# Designing a minibinder against a putative pre-16S rRNA nuclease

The target was a bacterial protein annotated as a putative pre-16S rRNA nuclease. The binding site lay across a stretch of its β-strands and a neighbouring helix, where exposed backbone and hydrophobic side chains were bordered by charged groups.

Target sequence: MRILAIDYGRKKCGIAITDKENKVVIPYGIIKTSEIFEKLKEIINQKGIKKIVIGLPLSLSGKEVEITKDVYNFKEKIEKKFHLEVILFDERMTSKIFKEKNSDDLSAMVILENYLKFSKIQKSS

Starting binder, 65 residues: PSAKEEVDELMEELRRIMPDEEQYDFVLRGIERMGRKYLKENGGDEEKAYEDLVVAVKAVIEDHQ

Modelled complex:
């Protein structure tokens, strides 16, 4: 059962997905935020998505920023519409080092890779 | 055909099924990132990295069919 990661933005969302064994993170695409629920419905059904991971946008000091509320609301809407587990994943430790102006389109892959790494340590180590 | 030639053919197929430039660029950058990761994991062995990349690009194409 596959996992999908979302790099949420007010205009566009970046999407990455695991392979069927949840071992490899592959790029999926960009979805306009205005279309995200319609497109997620299709992807969830067609790809067998059982879990969604969303990057949690916080300042480097851990304070909520303006878009943080939008992410919380987005999580609630996904849970209500699709009845899926939704994980908010804190990206502060990696985003400072890799946050260049031109690297935003890879954030969904990084989110999902880091999530898989932390989940693996918690479960099987 | 070599793994490199197979990746080239697969990337051409991907471009045909993803005519939107922004979508193709997003996916291309992700594939390039995977390629750099595979090269490092294989100790600089390009042929093995391309073999891994064939599998990855096929998965991307399948997800957009």
């Amino acid at each position: 059962m596959r996992i999908l990661a979302i790099d949420y933005g007010r205009k566009k969302c970046g999407i990455a997905i695991t392979d069927k064994e949840n071992k490899v993170v592959i790029p999926y695409g960009i979805i306009k935020t205005s279309e995200i629920f319609e497109k997620l419905k299709e992807i969830i059904n067609q790809k067998g998505i059982k879990k969604i991971v969303i990057g949690l946008p916080l300042s480097l000091s851990g304070k909520e920023v303006e878009i943080t509320k939008d992410v919380y609301n987005f999580k609630e809407k996904i849970e209500k519409k699709f009845h899926l587990e939704v994980i908010l994943f804190d990206e502060r430790m990696t985003s400072k080092i890799f946050k260049e102006k031109n690297s935003d389109d890879l954030s969904a892959m990084v989110i999902l890779e880091n999530y898989l790494k932390f989940s693996k340590i918690q479960k099987s180590s | 055909p070599s793994a490199k030639e197979e990746v080239d053919e697969l990337m051409e197929e991907l471009r045909r099924i993803m005519p939107d430039e922004e979508q193709y660029d997003f996916v291309l950058r992700g594939i390039e990132r995977m390629g750099r990761k595979y090269l490092k994991e294989n100790g600089g062995d390009e042929e093995k990295a391309y073999e891994d990349l064939v599998v990855a690009v096929k998965a991307v194409i399948e997800d957009h069919q």

The binder met the site with its second and third helices. Helix 2 ran from the target's Lys12 and Ile30 towards its Glu113, while helix 3 lay against target Ile26, Pro27 and Tyr28.

All structures and binding effects here were computed, and only experiments could confirm them. Each mutant carried one or more swaps in the binder and was compared with the current lead, the best design up to that point.

## E22N + R33P

In helix 2, binder Glu22 formed a salt bridge with target Lys12 and rested against target Ile30. Binder Arg33 paired with target Glu113 and lay on target Leu106. They became asparagine and proline, respectively.

Predicted binding was far weaker, and no reliable bound arrangement emerged. Neither new residue could form a salt bridge, and proline, lacking a backbone NH, probably disrupted the helix. The two effects could not be separated.

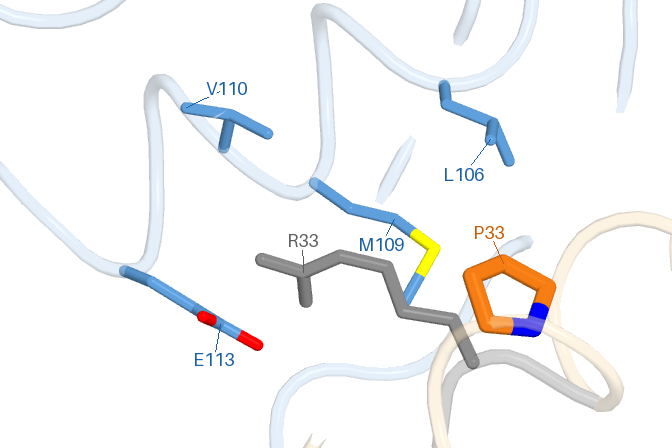
R33P near target Leu106, Met109, Val110 and Glu113, with the old side chain gray, the new one orange and target residues blue. These views use one predicted model apiece and draw its polar contacts as dashes; the description keeps to bonds found in a majority of the models.

## K37N + H64Q

Binder Lys37, in helix 2, only grazed target Glu113. Binder His64, in helix 3, packed against target Tyr28 and hydrogen-bonded to its backbone. Asparagine and glutamine took their places.

The pair strengthened predicted binding and became the current lead. Asn37 still only grazed Glu113, while Gln64 kept the backbone hydrogen bond without the packing. The histidine ring thus seemed dispensable, but the contacts did not explain the gain or show which swap supplied it.

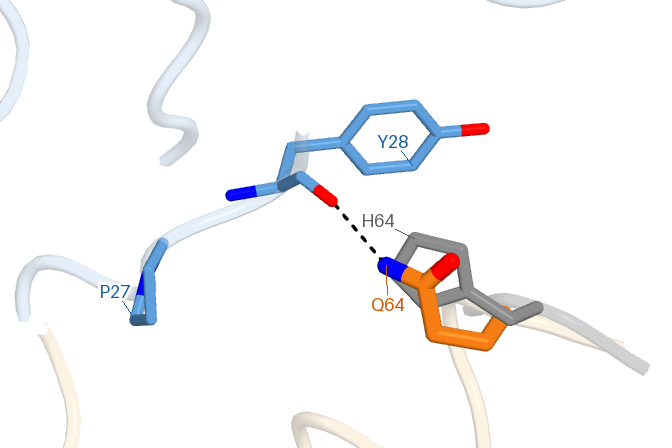
H64Q beside target Pro27 and Tyr28.

## F26Y

Binder Phe26, in helix 2, lay over target Gly14, Gly29 and Ile30. Tyrosine added a hydroxyl to its ring.

Predicted binding was essentially unchanged, so the lead kept phenylalanine. Tyr26 retained the packing, also reached target Tyr28 and Asp105, and hydrogen-bonded to the backbone of target Ile15. The cost of taking a hydroxyl out of water may have cancelled the benefit of these contacts.

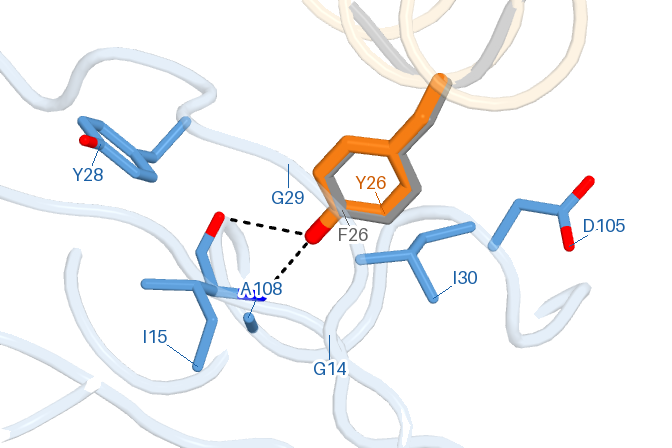
F26Y among target Gly14, Ile15, Tyr28, Gly29, Ile30, Asp105 and Ala108.

## E32R

Binder Glu32 sat in helix 2 with no lasting target contact. Arginine reversed its charge.

The mutant was predicted to bind more weakly and was dropped. Arg32 made no lasting contact either, so direct interactions offered no explanation. Extra positive charge near the binder's own Arg29 and Arg33 may have strained the helix.

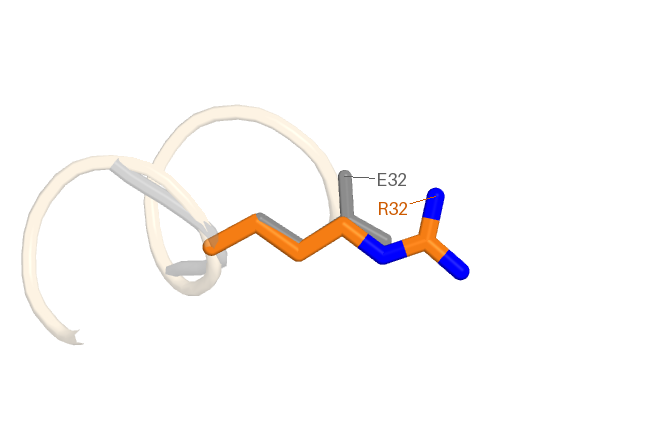
E32R, with no target residue near enough to be drawn.

## E22K + F26M

Binder Glu22, the partner of target Lys12, became lysine. Binder Phe26, which covered target Gly14, Gly29 and Ile30, became methionine.

Predicted binding weakened, and the lead stood. The binder shifted on the target, leaving Lys22 without a stable partner and Met26 against target Pro27, Tyr28, Gly29 and Asp105. Binder Ala56 and Ala59 now reached target Val24, but binder Gln23 lost its hold on target Ile30. Repulsion from Lys12, loss of the flat ring, or both could have been responsible.

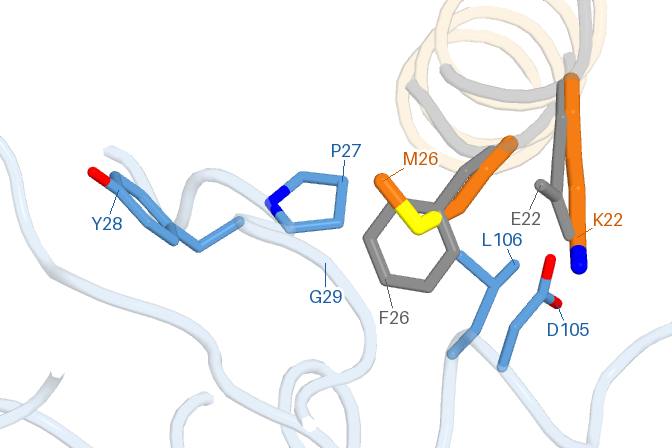
F26M + E22K with target Pro27, Tyr28, Gly29, Asp105 and Leu106, the old binder overlaid on the new pose.

## Q64I

Binder Gln64, near the end of helix 3, hydrogen-bonded to the backbone of target Tyr28. It was swapped for the branched, nonpolar isoleucine.

This made predicted binding much weaker, and glutamine stayed. Ile64 hardly reached Tyr28, and binder Asp63 stopped packing against that residue too. Histidine and glutamine could both hydrogen-bond through their side chains, whereas isoleucine could not, which suggested that the position needed a polar partner for the exposed strand.

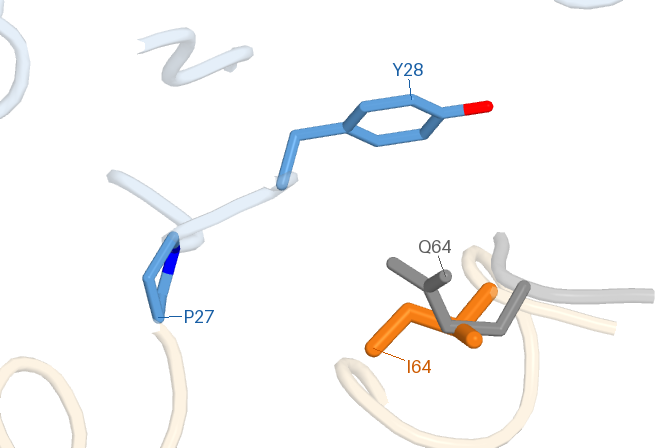
Q64I next to target Pro27 and Tyr28.

## Q23R + V27A

In helix 2, binder Gln23 packed against target Ile30 and hydrogen-bonded to its backbone, while binder Val27 brushed target Pro27 and Tyr28. They became arginine and alanine.

Predicted binding fell steeply, with no dependable placement of the binder, and both swaps were discarded. Arginine may have been too long to reproduce the hydrogen bond, and alanine may have left a gap. This mutant alone could not distinguish the two.

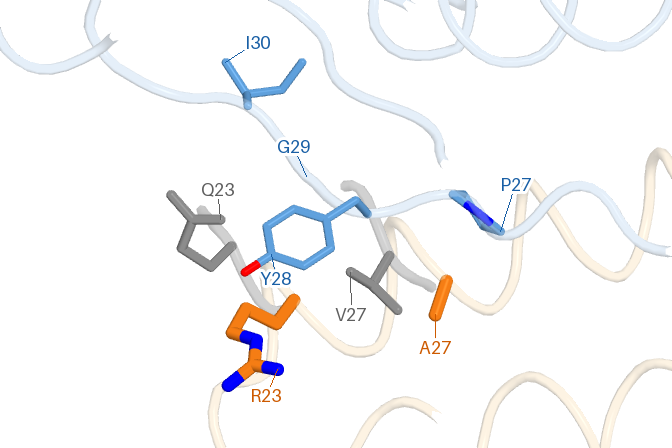
Q23R + V27A facing target Pro27, Tyr28, Gly29 and Ile30.

## Q23L

Here only binder Gln23 changed, trading the amide that bonded to the backbone of target Ile30 for a leucine side chain of similar size.

Predicted binding was again far weaker, and the lead was retained. No convincing bound structure was obtained. Leucine could in principle pack against an isoleucine but had no side-chain hydrogen bond to offer, so that bond probably helped to position helix 2.

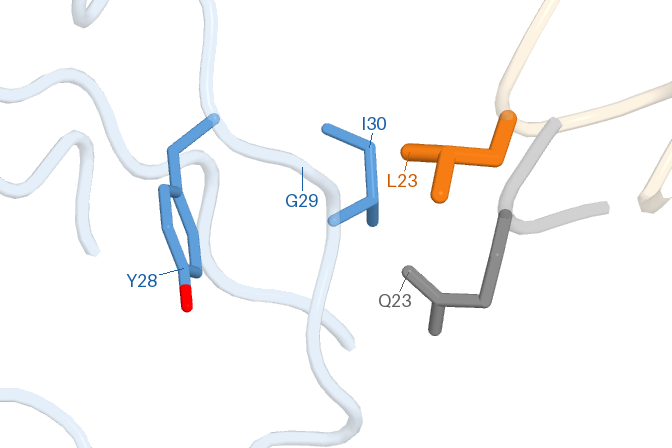
Q23L near target Tyr28, Gly29 and Ile30.

## P19T

Binder Pro19 lay in the loop before helix 2 and had no persistent target contact. It became threonine.

Stronger predicted binding made this mutant the current lead. Thr19 also stayed clear of the target, but binder Phe26 gained packing against target Tyr28. A less constrained loop may have let helix 2 settle more favorably.

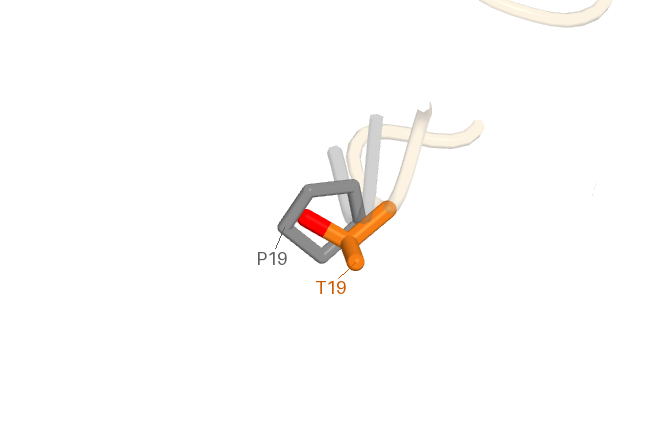
P19T, with no target residue within drawing range.

## E32R in the P19T background

Binder Glu32, still without a regular target partner, was swapped for arginine in the new lead.

This time predicted binding was much weaker, and glutamate remained. Arg32 found no partner, and the contact between binder Phe26 and target Tyr28 disappeared. That hinted at an indirect effect on how helix 2 sat.

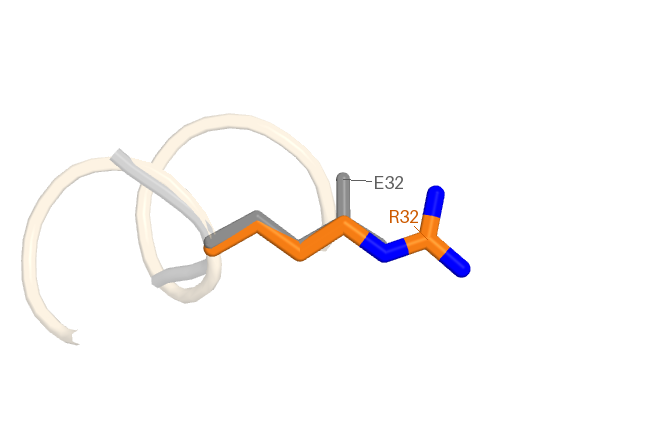
E32R in the Thr19 binder, with no target residue close enough to show.

## Y38S

Binder Tyr38, in helix 2, made only glancing contact with Val24 in a target loop. Serine removed the ring while keeping a hydroxyl.

The swap weakened predicted binding and was not kept. Ser38 had no stable target contact. The ring probably supplied useful bulk, either towards Val24 or within the binder itself.

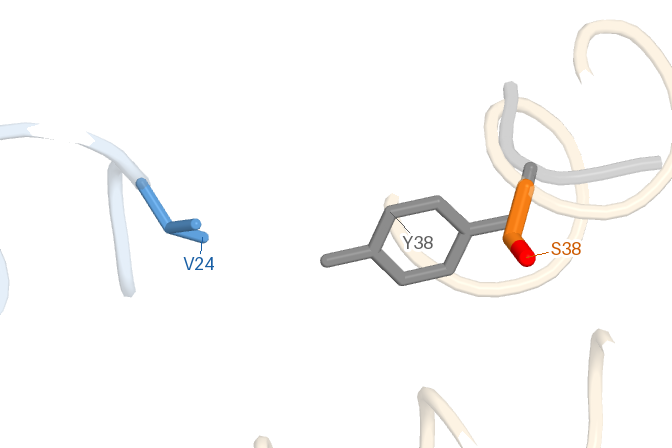
Y38S opposite target Val24.

## A49G

Binder Ala49, in helix 3, had no sustained contact with the target. Glycine removed its methyl group.

Predicted binding grew stronger, and Gly49 was carried forward. It made no sustained contact either, so the interface did not account for the gain. Glycine usually destabilizes helices, which made this a poor basis for a general rule.

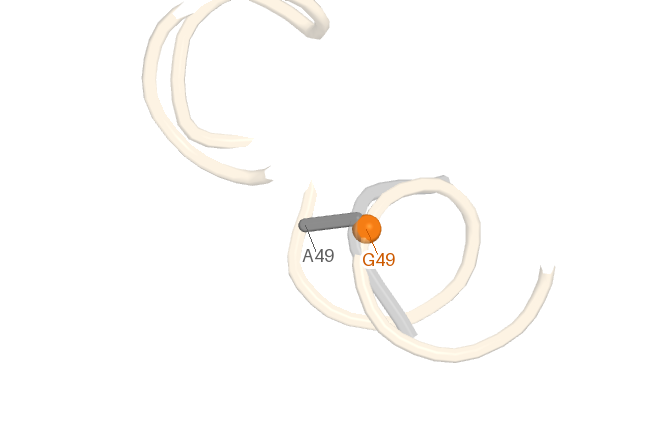
A49G, with no target residue nearby to draw.

## Y38F

Binder Tyr38, still just brushing target Val24, became phenylalanine, keeping the ring and losing the hydroxyl.

The mutant was predicted to bind more strongly and took over as the current lead. Phe38 packed properly against Val24. Binder Arg33 gained contact with target Met109, while binder Met34 exchanged Met109 for target Pro27. Together with the serine result, this suggested that the position favored a large nonpolar side chain facing the valine.

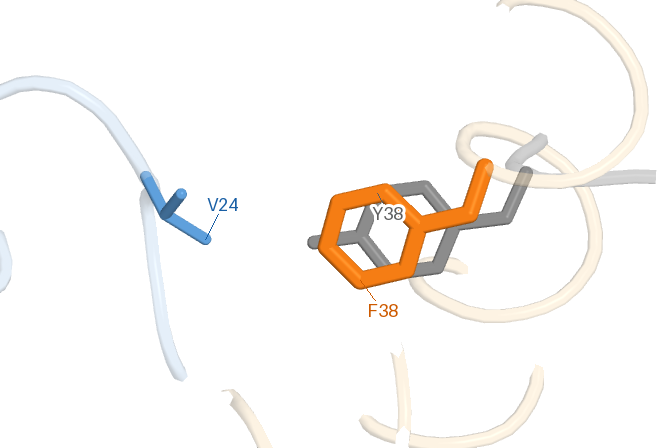
Y38F beside target Val24.

## E32R in the A49G + Y38F background

Binder Glu32 still made no lasting target contact in the updated lead, and arginine was introduced there again.

Predicted binding dropped sharply, so the swap was rejected. Arg32 remained unengaged with the target. Losses in three backgrounds pointed to a consistent preference, perhaps electrostatic, that the contacts did not explain.

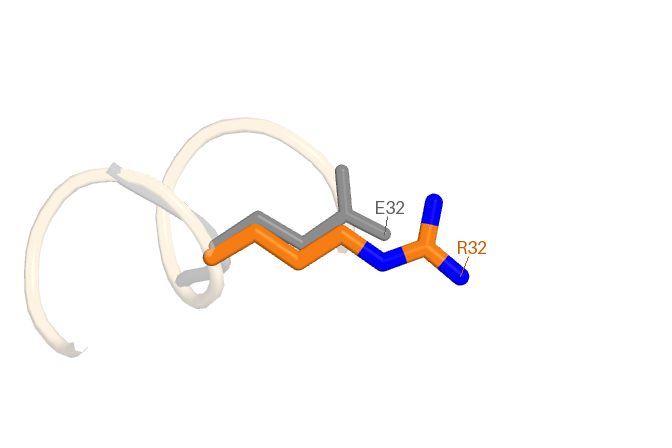
E32R in the Phe38 binder, with no target residue near enough to appear.

## E9L

Binder Glu9, in helix 1, had no regular contact with the target. It was replaced by the hydrophobic leucine.

Predicted binding held about level, and the lead kept glutamate. Leu9 likewise stayed off the target. Both residues suit a helix, which may explain the tolerance.

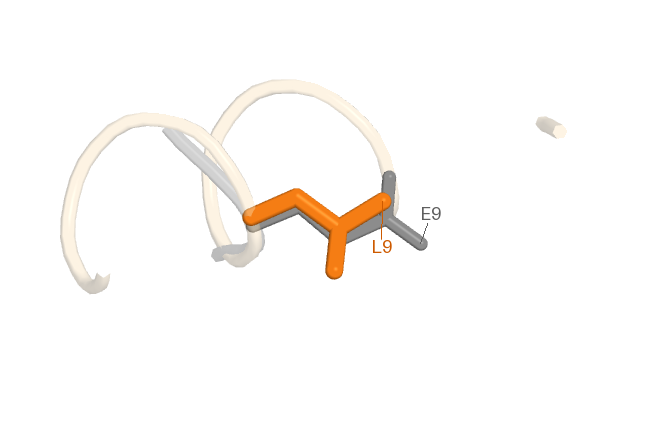
E9L, with no target residue in range to be shown.

## D63Y

Binder Asp63, in helix 3, formed a salt bridge with target Arg2, packed against target Ile17 and Tyr28, and hydrogen-bonded through its own backbone to target Lys47. Tyrosine put a large neutral ring in its place.

The result was weaker predicted binding, and aspartate stayed. Tyr63 packed against target Ile17, Ile26, Tyr28 and Lys47, and hydrogen-bonded to Arg2 and the backbone of target Thr18. However, the salt bridge was gone, as were another between binder Glu62 and target Lys20 and the packing of binder Val27 on target Pro27. On this positively charged patch, charge pairing apparently mattered more than wider contact.

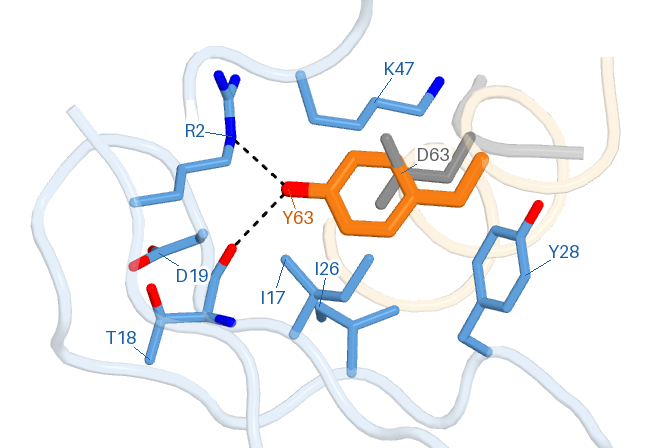
D63Y surrounded by target Arg2, Ile17, Thr18, Asp19, Ile26, Tyr28 and Lys47.

## Q23R

Binder Gln23, which packed against target Ile30 and bonded to its backbone, became arginine, now with binder Val27 left intact.

Predicted binding was far weaker, and the lead was unchanged. Arg23 packed against target Tyr28 and bonded to that residue's backbone instead. Binder Glu22 lost target Lys12 and Ile30, and binder Phe26 left target Gly14 while gaining target Pro27 and Leu106. Arginine was therefore damaging even without V27A. As with leucine, the likely cause was failure to make the Ile30 backbone bond.

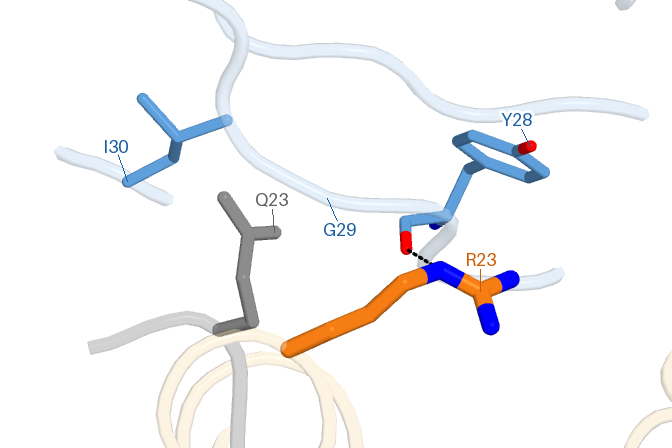
Q23R alongside target Tyr28, Gly29 and Ile30.

## E12A

Binder Glu12, in helix 1, had no persistent target partner. Alanine shortened the side chain and removed its charge.

Predicted binding showed no appreciable change, and the swap was not adopted. Ala12 did not engage the target either, consistent with helix 1 acting mainly as a scaffold.

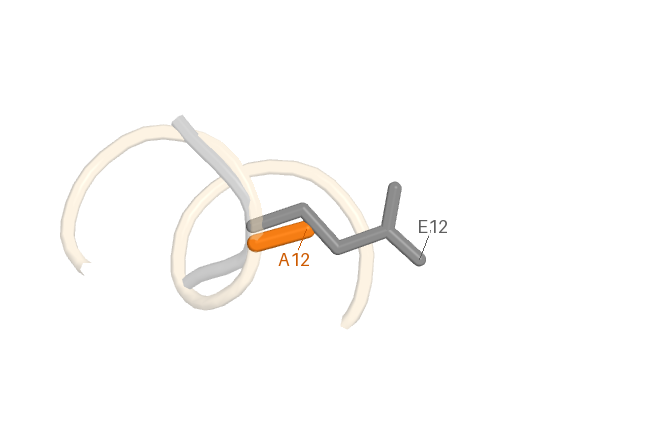
E12A, with no target residue close enough to be included.

## The final design

The best design combined K37N + H64Q, P19T, A49G and Y38F. Its predicted binding was far stronger than that of the starting binder, and its interface was modelled with confidence.

Final binder: PSAKEEVDELMEELRRIMTDEEQYDFVLRGIERMGRNFLKENGGDEEKGYEDLVVAVKAVIEDQQ

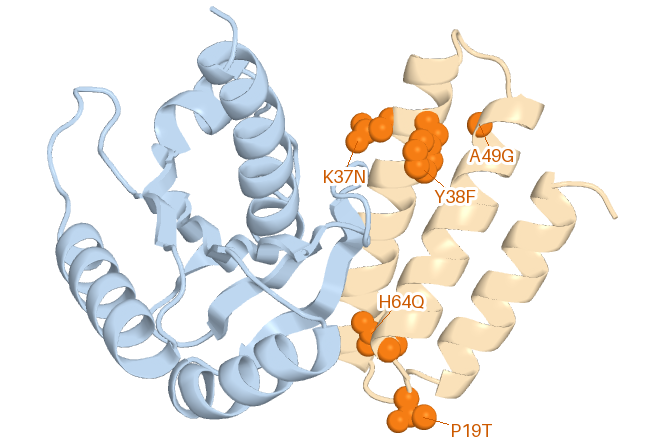
The whole final complex, with the target pale blue, the binder pale orange and side chains that differ from the start as orange spheres.

## What this target wants from a binder

The predictions favored polar side chains that hydrogen-bonded to the target's exposed strand backbone: glutamine at binder position 23 for target Ile30, and glutamine or histidine at 64 for target Tyr28. Between these anchors, they favored an aromatic ring at 26 over target Gly14 and Gly29, where the absence of side chains left room for it. Binder Val27, Met34 and Val60 covered the hydrophobic patch at target Ile26 and Pro27, and phenylalanine was the preferred residue at 38 against target Val24.

Around this core, the favored design paired opposite charges. Binder Glu22, Glu62 and Asp63 met target Lys12, Lys20 and Arg2, respectively. Binder Arg29 met target Asp105, and binder Arg33 met target Glu100 and Glu113, the latter also hydrogen-bonding to binder Asn37. Of these pairings, only that of Asp63 was probed by a lone swap. Away from the interface, Thr19 and Gly49 were favored for less certain reasons.

The predictions argued against leucine or arginine at binder position 23, isoleucine at 64, serine at 38, tyrosine at 63 and arginine at 32. Proline within helix 2 and loss of the acid at 22 also looked risky, though both appeared only in combined swaps. Overall, preserving the backbone hydrogen bonds and charge pairs served predicted binding better than simply touching more of the target.